Scientist: How can an antibody cover exposed leucines and a methionine while satisfying the charged and polar side chains around them? That is the problem at this largely helical site on the Ras-binding domain of human PI3K catalytic subunit alpha.

The target sequence is: KGQIIVVIWVIVSPNNDKQKYTLKINHDCVPEQVIAEAIRKKTRSMLLSSEQLKLCVLEYQGKYILKVCGCDEYFLEKYPLSQYKYIRSCIMLGRMPNLMLMA

The starting antibody Fv, our first incumbent, is: VH: QVQLVQSGAEVKKPGSSVKVSCKASGYTFTKSLINWVRQAPGQGLEYLGIIKVDQDYINYNEKFKGRVTITADKSTSTAYMELSSLRSEDTAVYYCARSASELTDEDEYRYVWGQGTMVTVSS VL: DVVMTQSPLSLPVTLGQPASISCRSSQSLRLFNLVTSLYWFQQRPGQSPRRLIYQASTRDSGVPDRFSGSGSGTDFTLKISRVEAEDVGVYYCMQNRHTPHTFGQGTKLEIK

Folding the sequences together gives this model.
């Protein structure tokens, strides 16, 4: 199995509205792969070609990092998600992790 | 090698329908966006619609008001475009064109056109 | 629909001289910060179109470096630094930022 459900929040300009994307991902994914999956879901209906999608993903991977919602914990390293304390805690408590893309 | 081979030329009467096939090889068909574009004699290129094969997600040019139907058969790696209620102004060469729809290797950047299918509508 | 306006529509050029084709869109073709959904295609006489440029400025595989694309937002240019006989044909810009996808009217390049 090895799948977890993660909620990713993305700020949408100009009104700073938040959009949420629920992902079912392998707990061995690293933060960069999580960002790629979030962008893939965000752009699903836009009929993007692979070169367009790649550039969108690179932009977000290079510009943003994942942050735990509601506290100052950042996923700066390239560890599998299952190695982060917050993620392990959510799994133990049966809660869905909530992360935000931060600049 | 990425290749799109289309069905042969057709001569049709007004009011009938035509279905053009576009067989793909040399890439993963389900990781494709298949565009349909036409070109009337001596004229420019005109978009008909596009299908994202893995999701059967389709967008049509509203100009054709439901006369266009785009489908894909994953088992044969073939996309189809059907145009109904044909008129003389539908006389054109019809092209399929493929771009990749997923993050994959270098062949995913190729944009390949089929050879074109001439459809002539005359009474 | 997004209108793509090319100029000139007819472009006679002397062999070895530069050529420049303009394409203007009625709406921005930018998606996020890094993506510009503008393409250039070449159609030689009697042939299917061929992609030359994607992402406004990136040459497709096998396209000679005498072809270059530039621009952003709504104004785009395709340049050929030195026109060769094999460059004869019609050139189209195309956008896929907005549906339906649309093409410019085409620019017919010919040797004078």
């Amino acid at each position: 199995k090895g799948q977890i459900i993660v909620v990713i929040w993305v700020i949408v300009s100009p009104n700073n509205d938040k959009q949420k994307y629920t992902l079912k991902i392998n707990h061995d994914c690293v933060p960069e792969q999580v960002i790629a999956e979030a962008i893939r879901k965000k752009t699903r209906s836009m009929l993007l070609s692979s070169e367009q999608l790649k550039l969108c993903v690179l932009e977000y991977q290079g510009k943003y990092i994942l942050k735990v919602c509601g506290c100052d914990e950042y996923f700066l390293e390239k560890y599998p998600l299952s190695q982060y304390k917050y993620i392990r805690s959510c799994i133990m408590l049966g809660r869905m992790p909530n992360l935000m893309l931060m600049a | 090698q990425v290749q799109l081979v289309q069905s042969g030329a057709e001569v049709k009467k007004p009011g009938s329908s035509v279905k053009v096939s576009c067989k793909a090889s040399g890439y993963t068909f389900t990781k494709s966006l298949i565009n349909w574009v036409r070109q009337a004699p001596g004229q420019g290129l005109e978009y008909l619609g596009i299908i994202k094969v893995d999701q059967d997600y389709i967008n049509y040019n509203e100009k054709f008001k439901g006369r266009v139907t785009i489908t894909a058969d994953k088992s044969t790696s073939t996309a189809y475009m059907e145009l109904s209620s044909l008129r003389s102004e539908d006389t054109a060469v019809y092209y399929c064109a493929r771009s990749a729809s997923e993050l994959t290797d270098e062949d995913e950047y190729r944009y390949v056109w089929g050879q074109g299918t001439m459809v002539t509508v005359s009474s | 629909d997004v209108v793509m306006t090319q100029s000139p529509l007819s472009l006679p050029v002397t062999l070895g001289q530069p050529a420049s084709i303009s394409c203007r869109s009625s709406q921005s073709l930018r998606l996020f910060n890094l993506v510009t959904s503008l393409y250039w295609f070449q159609q030689r006489p009697g042939q299917s179109p061929r992609r030359l440029i994607y992402q406004a400025s990136t040459r497709d595989s096998g396209v000679p470096d005498r072809f270059s694309g530039s621009g952003s937002g709504t104004d785009f240019t395709l340049k050929i630094s030195r026109v060769e006989a094999e460059d004869v044909g019609v050139y189209y810009c195309m956008q896929n930022r907005h549906t339906p996808h649309t093409f410019g009217q085409g620019t017919k390049l010919e040797i004078k």

Colleague: The structures and binding outcomes here are all computer predictions, not measurements. Numbering runs sequentially along each chain.

Scientist: Light-chain Phe32 rests against target Lys42, Thr43, Cys56 and Tyr60. Which way does predicted binding move with F32Y?

Colleague: It stays flat, and the incumbent stands. Tyrosine keeps those contacts except Thr43, suggesting that either aromatic ring fits.

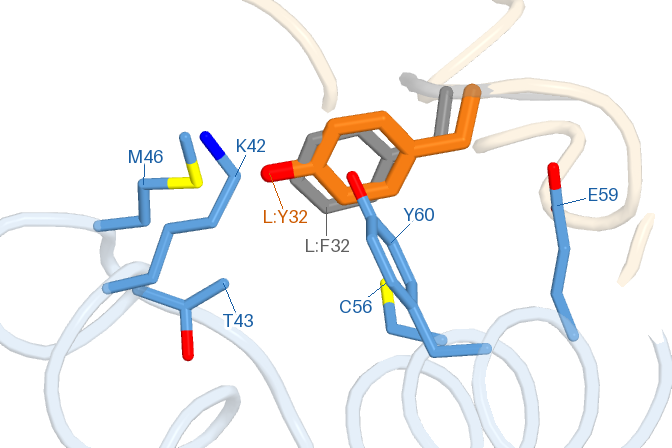
Light-chain F32Y near target Lys42, Cys56 and Tyr60, with the old side chain gray, the new orange and the target blue. The close-ups each come from a single predicted structure, whose polar contacts are dashed; only those that persist from model to model count as bonds in the text.

Scientist: Heavy-chain Lys52 grazes target Arg44 and Leu47, and light-chain Asn33 hydrogen-bonds to target Glu59. Is binding diminished with heavy-chain K52R plus light-chain N33T?

Colleague: Yes, predicted binding is diminished, so the mutant is dropped. Threonine bonds to target Glu59 and Lys63. Arginine bonds to the backbone of target Arg44 but brings two positive charges close, which may outweigh the gain.

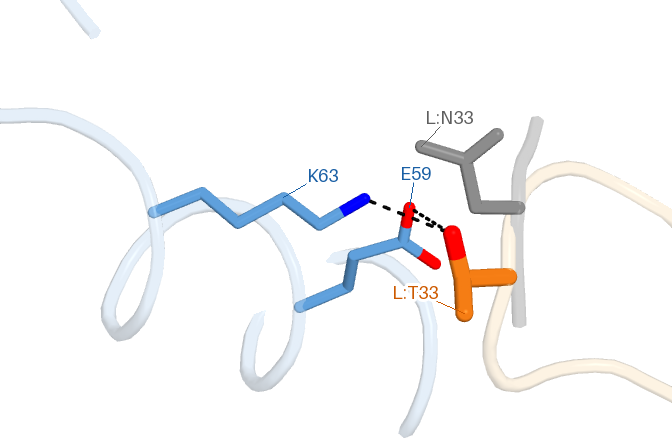
Light-chain N33T beside target Glu59 and Lys63.

Scientist: Light-chain Thr99 only brushes target Leu47. Does combining light-chain T99M, F32Y and N33T with heavy-chain K52R improve on the incumbent?

Colleague: Yes, predicted binding improves, and all four carry forward. Methionine lies against target Leu47, tyrosine hydrogen-bonds to target Lys42, and arginine now only skims the surface. Covering the leucine plausibly helps, but T99M never appears alone, so the credit belongs to the combination.

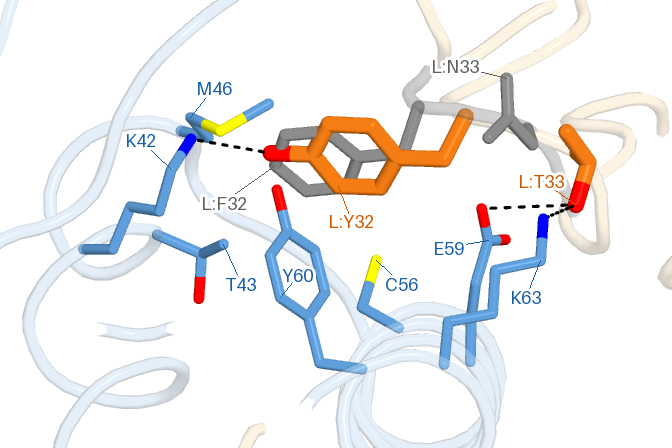
Light-chain F32Y and N33T among target Lys42, Cys56, Glu59, Tyr60 and Lys63.

Scientist: Heavy-chain Leu33 contacts target Leu47 and Ser49, while light-chain Tyr32 meets target Lys42, Cys56, Glu59 and Tyr60. What affinity change is expected from heavy-chain L33S with light-chain Y32L?

Colleague: A large decrease, so neither stays. No reliable bound arrangement emerges, though losing both a hydrophobic side chain and an aromatic ring could leave too little to cover the site.

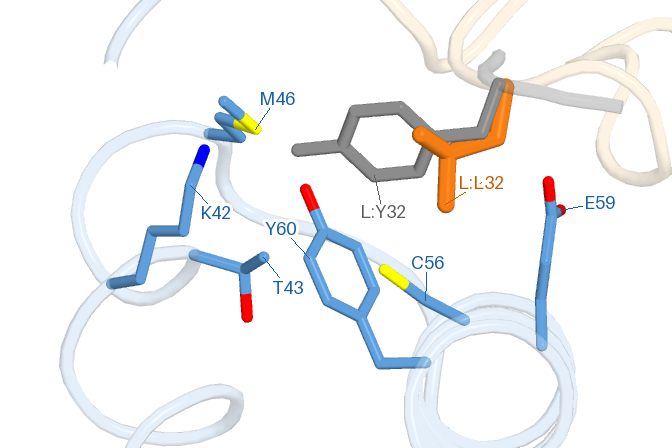
Light-chain Y32L with target Lys42, Cys56, Glu59 and Tyr60.

Scientist: Heavy-chain Gln55 touches target Arg44, and heavy-chain Tyr109 touches target Glu51 and hydrogen-bonds to Lys54. Light-chain Val35 meets target Gln52 and Leu55, and light-chain Met99 covers target Leu47. Assess whether heavy-chain Q55D and Y109S with light-chain V35I and M99F damage binding.

Colleague: They do; predicted binding suffers, and the incumbent remains. On the target, the aspartate forms a salt bridge with Arg44, the isoleucine adds Cys56, and the phenylalanine still covers Leu47. But the serine has no lasting contact, and light-chain Leu31 loses target Met46 and Leu48. Those losses may outweigh the gains.

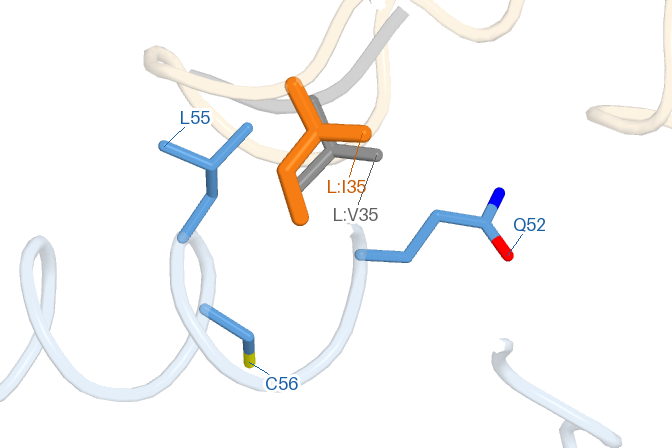
Light-chain V35I beside target Gln52, Leu55 and Cys56.

Scientist: Light-chain Thr33 hydrogen-bonds to target Glu59, and light-chain Tyr54, in the framework, leans on target Glu51. Do T33F and Y54D leave affinity intact?

Colleague: No, predicted affinity drops sharply, and both are discarded. The complex is too uncertain to read. However, phenylalanine cannot make threonine's side-chain hydrogen bond, and aspartate may repel target Glu51.

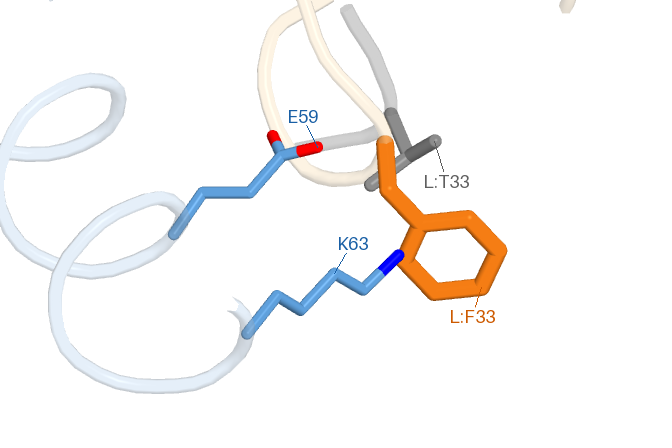
Light-chain T33F with target Glu59 and Lys63.

Scientist: Heavy-chain Gln55, in CDR-H2, rests on target Arg44, while heavy-chain Asp105, in CDR-H3, has no stable target partner. Which way does binding move with Q55D and D105S?

Colleague: Upward in the prediction, making this the incumbent. Heavy-chain Asp55 and Asp54 both form salt bridges with target Arg44, and heavy-chain Arg52 bonds to its backbone. The new serine stays unengaged, so charge pairing is the likelier explanation, although the substitutions aren't separated.

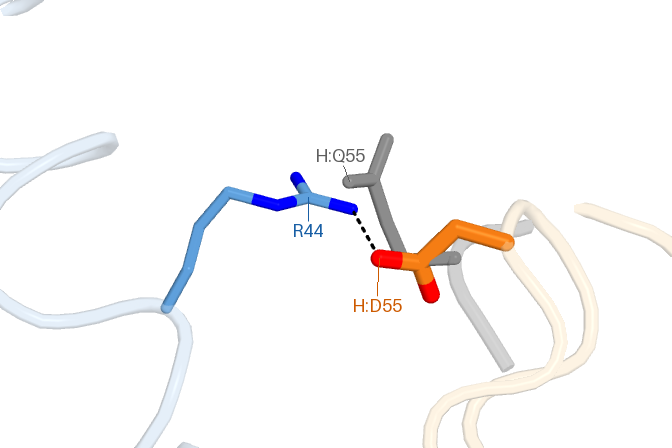
Heavy-chain Q55D beside target Arg44.

Scientist: Besides that backbone bond, heavy-chain Arg52 lies against target Leu47 and the like-charged Arg44. Is binding diminished in the R52E mutant?

Colleague: Yes, predicted binding is greatly diminished, with no dependable complex, so arginine stays. Opposite charge looks attractive, but glutamate cannot donate that hydrogen bond and may crowd negative charge beside heavy-chain Asp54 and Asp55.

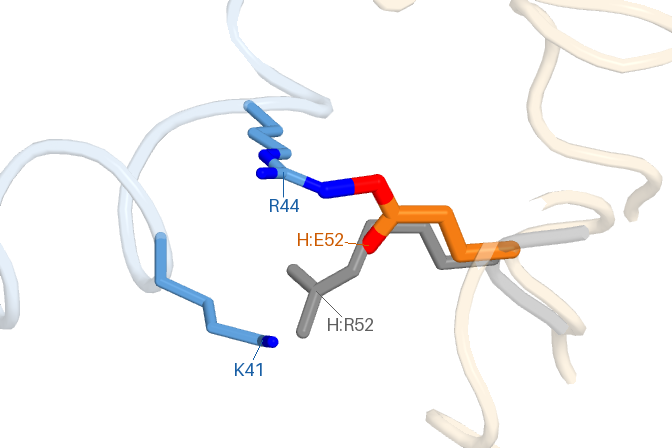
Heavy-chain R52E near target Lys41 and Arg44, with the old binder overlaid on the new pose.

Scientist: Heavy-chain Ile50 and Asn59 graze target Leu47. Light-chain Leu31 contacts target Met46, Leu48 and Cys56, and light-chain Leu34 meets target Glu59 with packing and a backbone hydrogen bond. Do heavy-chain I50M and N59I with light-chain L31V and L34Y improve on the incumbent?

Colleague: No, predicted binding declines steeply, and none is kept. Shorter valine might underfill the hydrophobic patch, or tyrosine might be too bulky, but without a trustworthy structure the cause remains open.

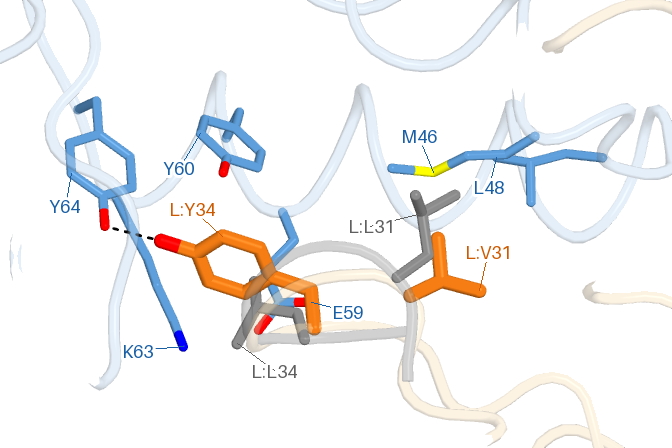
Light-chain L34Y and L31V near target Met46, Leu48, Glu59 and Lys63, with the old binder overlaid on the new pose.

Scientist: Heavy-chain Tyr57 covers target Ser45 and Leu47, and light-chain Tyr32 bonds to target Lys42 while touching Cys56 and Tyr60. What affinity change is expected from heavy-chain Y57K with light-chain Y32F?

Colleague: None to speak of, so the incumbent holds. Lysine keeps the same partners, perhaps through its hydrocarbon stem. Phenylalanine loses the hydrogen bond but retains target Cys56 and Tyr60, again suggesting that the ring matters more than its hydroxyl.

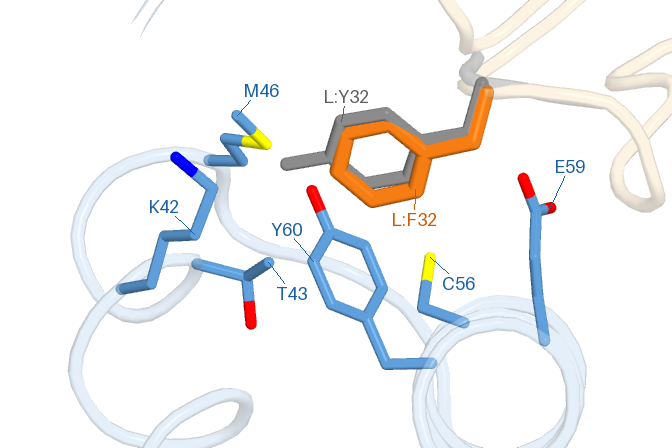
Light-chain Y32F among target Lys42, Thr43, Cys56, Glu59 and Tyr60.

Scientist: Light-chain Tyr32 has those same partners, light-chain Val35 touches target Gln52 and Leu55, and light-chain Ser37 and Asn96 hydrogen-bond to that glutamine. Assess whether Y32M, V35N, S37K and N96L damage binding.

Colleague: They do; predicted binding suffers badly, and the mutant is rejected. No credible binding geometry appears. Disrupting the snug polar setting of target Gln52 is a plausible cause, as is losing the aromatic ring.

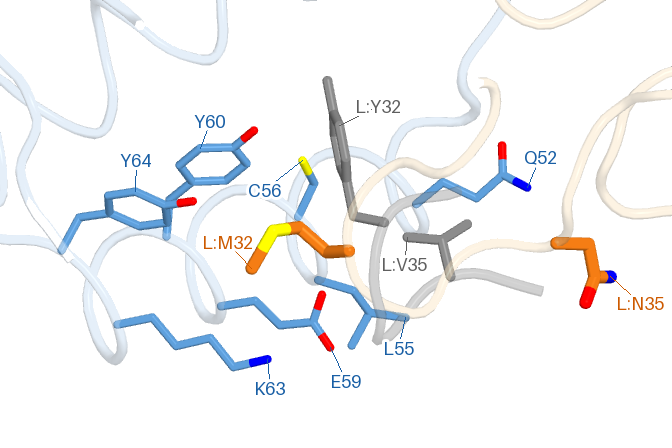
Light-chain Y32M and V35N with target Gln52, Leu55, Cys56 and Tyr60.

Scientist: Heavy-chain Glu102, in CDR-H3, just reaches target Ser50. Does E102T leave affinity intact?

Colleague: Predicted affinity actually increases slightly, so this becomes the incumbent. Threonine makes the same marginal contact, which leaves the small gain unexplained.

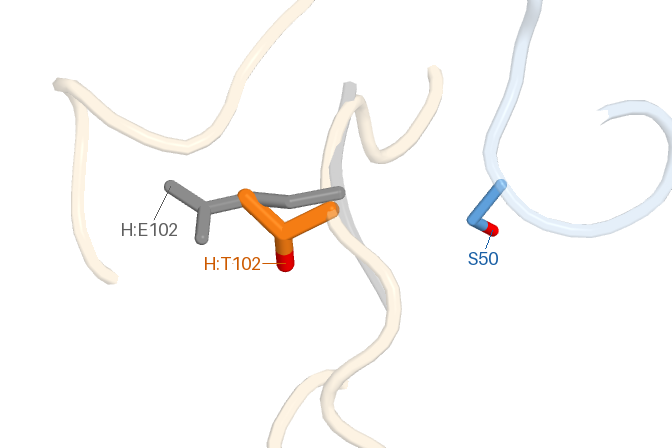
Heavy-chain E102T beside target Ser50.

Scientist: Light-chain Leu34, in CDR-L1, nestles against target Glu59 and makes a backbone hydrogen bond to it. Which way does predicted binding move with L34F?

Colleague: Downward, so leucine stays. Phenylalanine preserves both interactions, but neighboring light-chain Thr33 loses its packing against that glutamate. An aromatic ring may unsettle the loop, which would also fit the mutant containing L34Y.

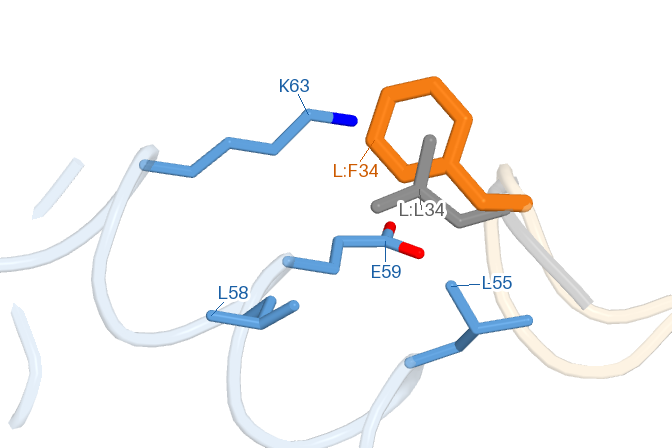
Light-chain L34F among target Leu55, Leu58, Glu59 and Lys63.

Scientist: Heavy-chain Tyr57 touches target Ser45 and shares Leu47 with light-chain Met99. Light-chain Leu31 contacts target Met46, Leu48 and Cys56, and light-chain Tyr32 meets target Lys42, Cys56 and Tyr60. Does heavy-chain Y57N with light-chain L31F, Y32F and M99P improve on the incumbent?

Colleague: No, predicted binding declines, and the incumbent is unchanged. The phenylalanines preserve the hydrophobic contacts, though the bond to target Lys42 goes. Asparagine keeps only target Leu47, and proline loses its hold on that leucine. Thinner coverage there may be responsible, but no single substitution can be blamed.

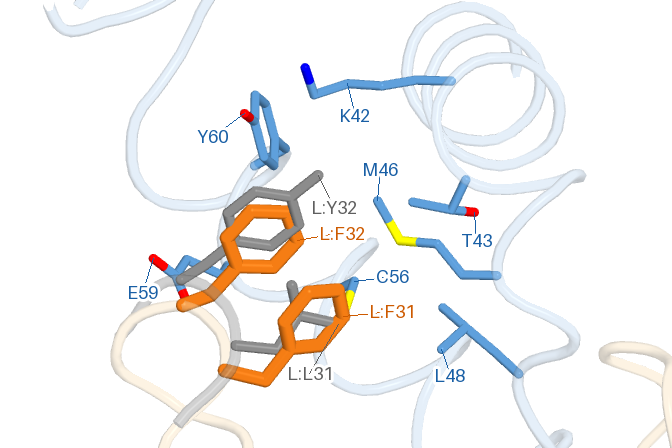
Light-chain Y32F and L31F among target Lys42, Met46, Leu48, Cys56 and Tyr60.

Scientist: Which design comes out best overall?

Colleague: The one carrying heavy-chain K52R, Q55D, E102T and D105S with light-chain F32Y, N33T and T99M. It is predicted to bind far better than the start, with moderate confidence in its interface.

Its sequence is: VH: QVQLVQSGAEVKKPGSSVKVSCKASGYTFTKSLINWVRQAPGQGLEYLGIIRVDDDYINYNEKFKGRVTITADKSTSTAYMELSSLRSEDTAVYYCARSASTLTSEDEYRYVWGQGTMVTVSS VL: DVVMTQSPLSLPVTLGQPASISCRSSQSLRLYTLVTSLYWFQQRPGQSPRRLIYQASTRDSGVPDRFSGSGSGTDFTLKISRVEAEDVGVYYCMQNRHMPHTFGQGTKLEIK

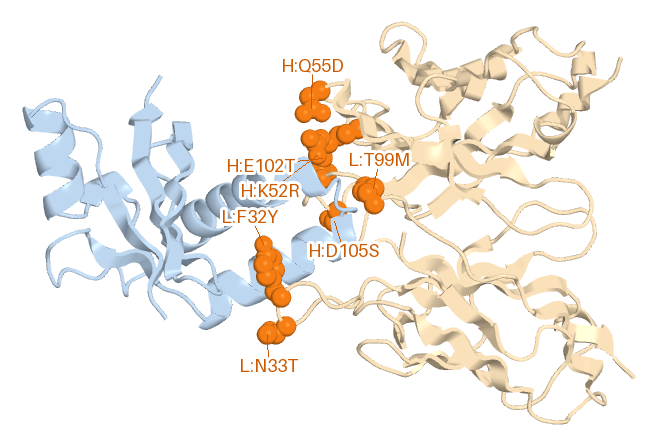
The whole final complex, with the target pale blue, the binder pale orange and side chains that differ from the start as orange spheres.

Scientist: So what does this target want from a binder?

Colleague: The predictions favor hydrophobic cover for target Met46, Leu47 and Leu48, supplied by heavy-chain Leu33 and light-chain Leu31 and Met99, plus an aromatic ring at light-chain position 32. Around target Arg44, they favor heavy-chain Asp55 for charge pairing and heavy-chain Arg52 as a donor to the backbone. They also favor compact hydrogen-bonding partners: light-chain Thr33 for target Glu59, and light-chain Ser37 and Asn96 for target Gln52.

The clearest things to avoid are glutamate at heavy-chain position 52 and phenylalanine at light-chain position 34. Less directly, the combined mutants argue against shrinking the hydrophobic cover, placing an acid beside target Glu51, or replacing those small polar partners with bulky side chains.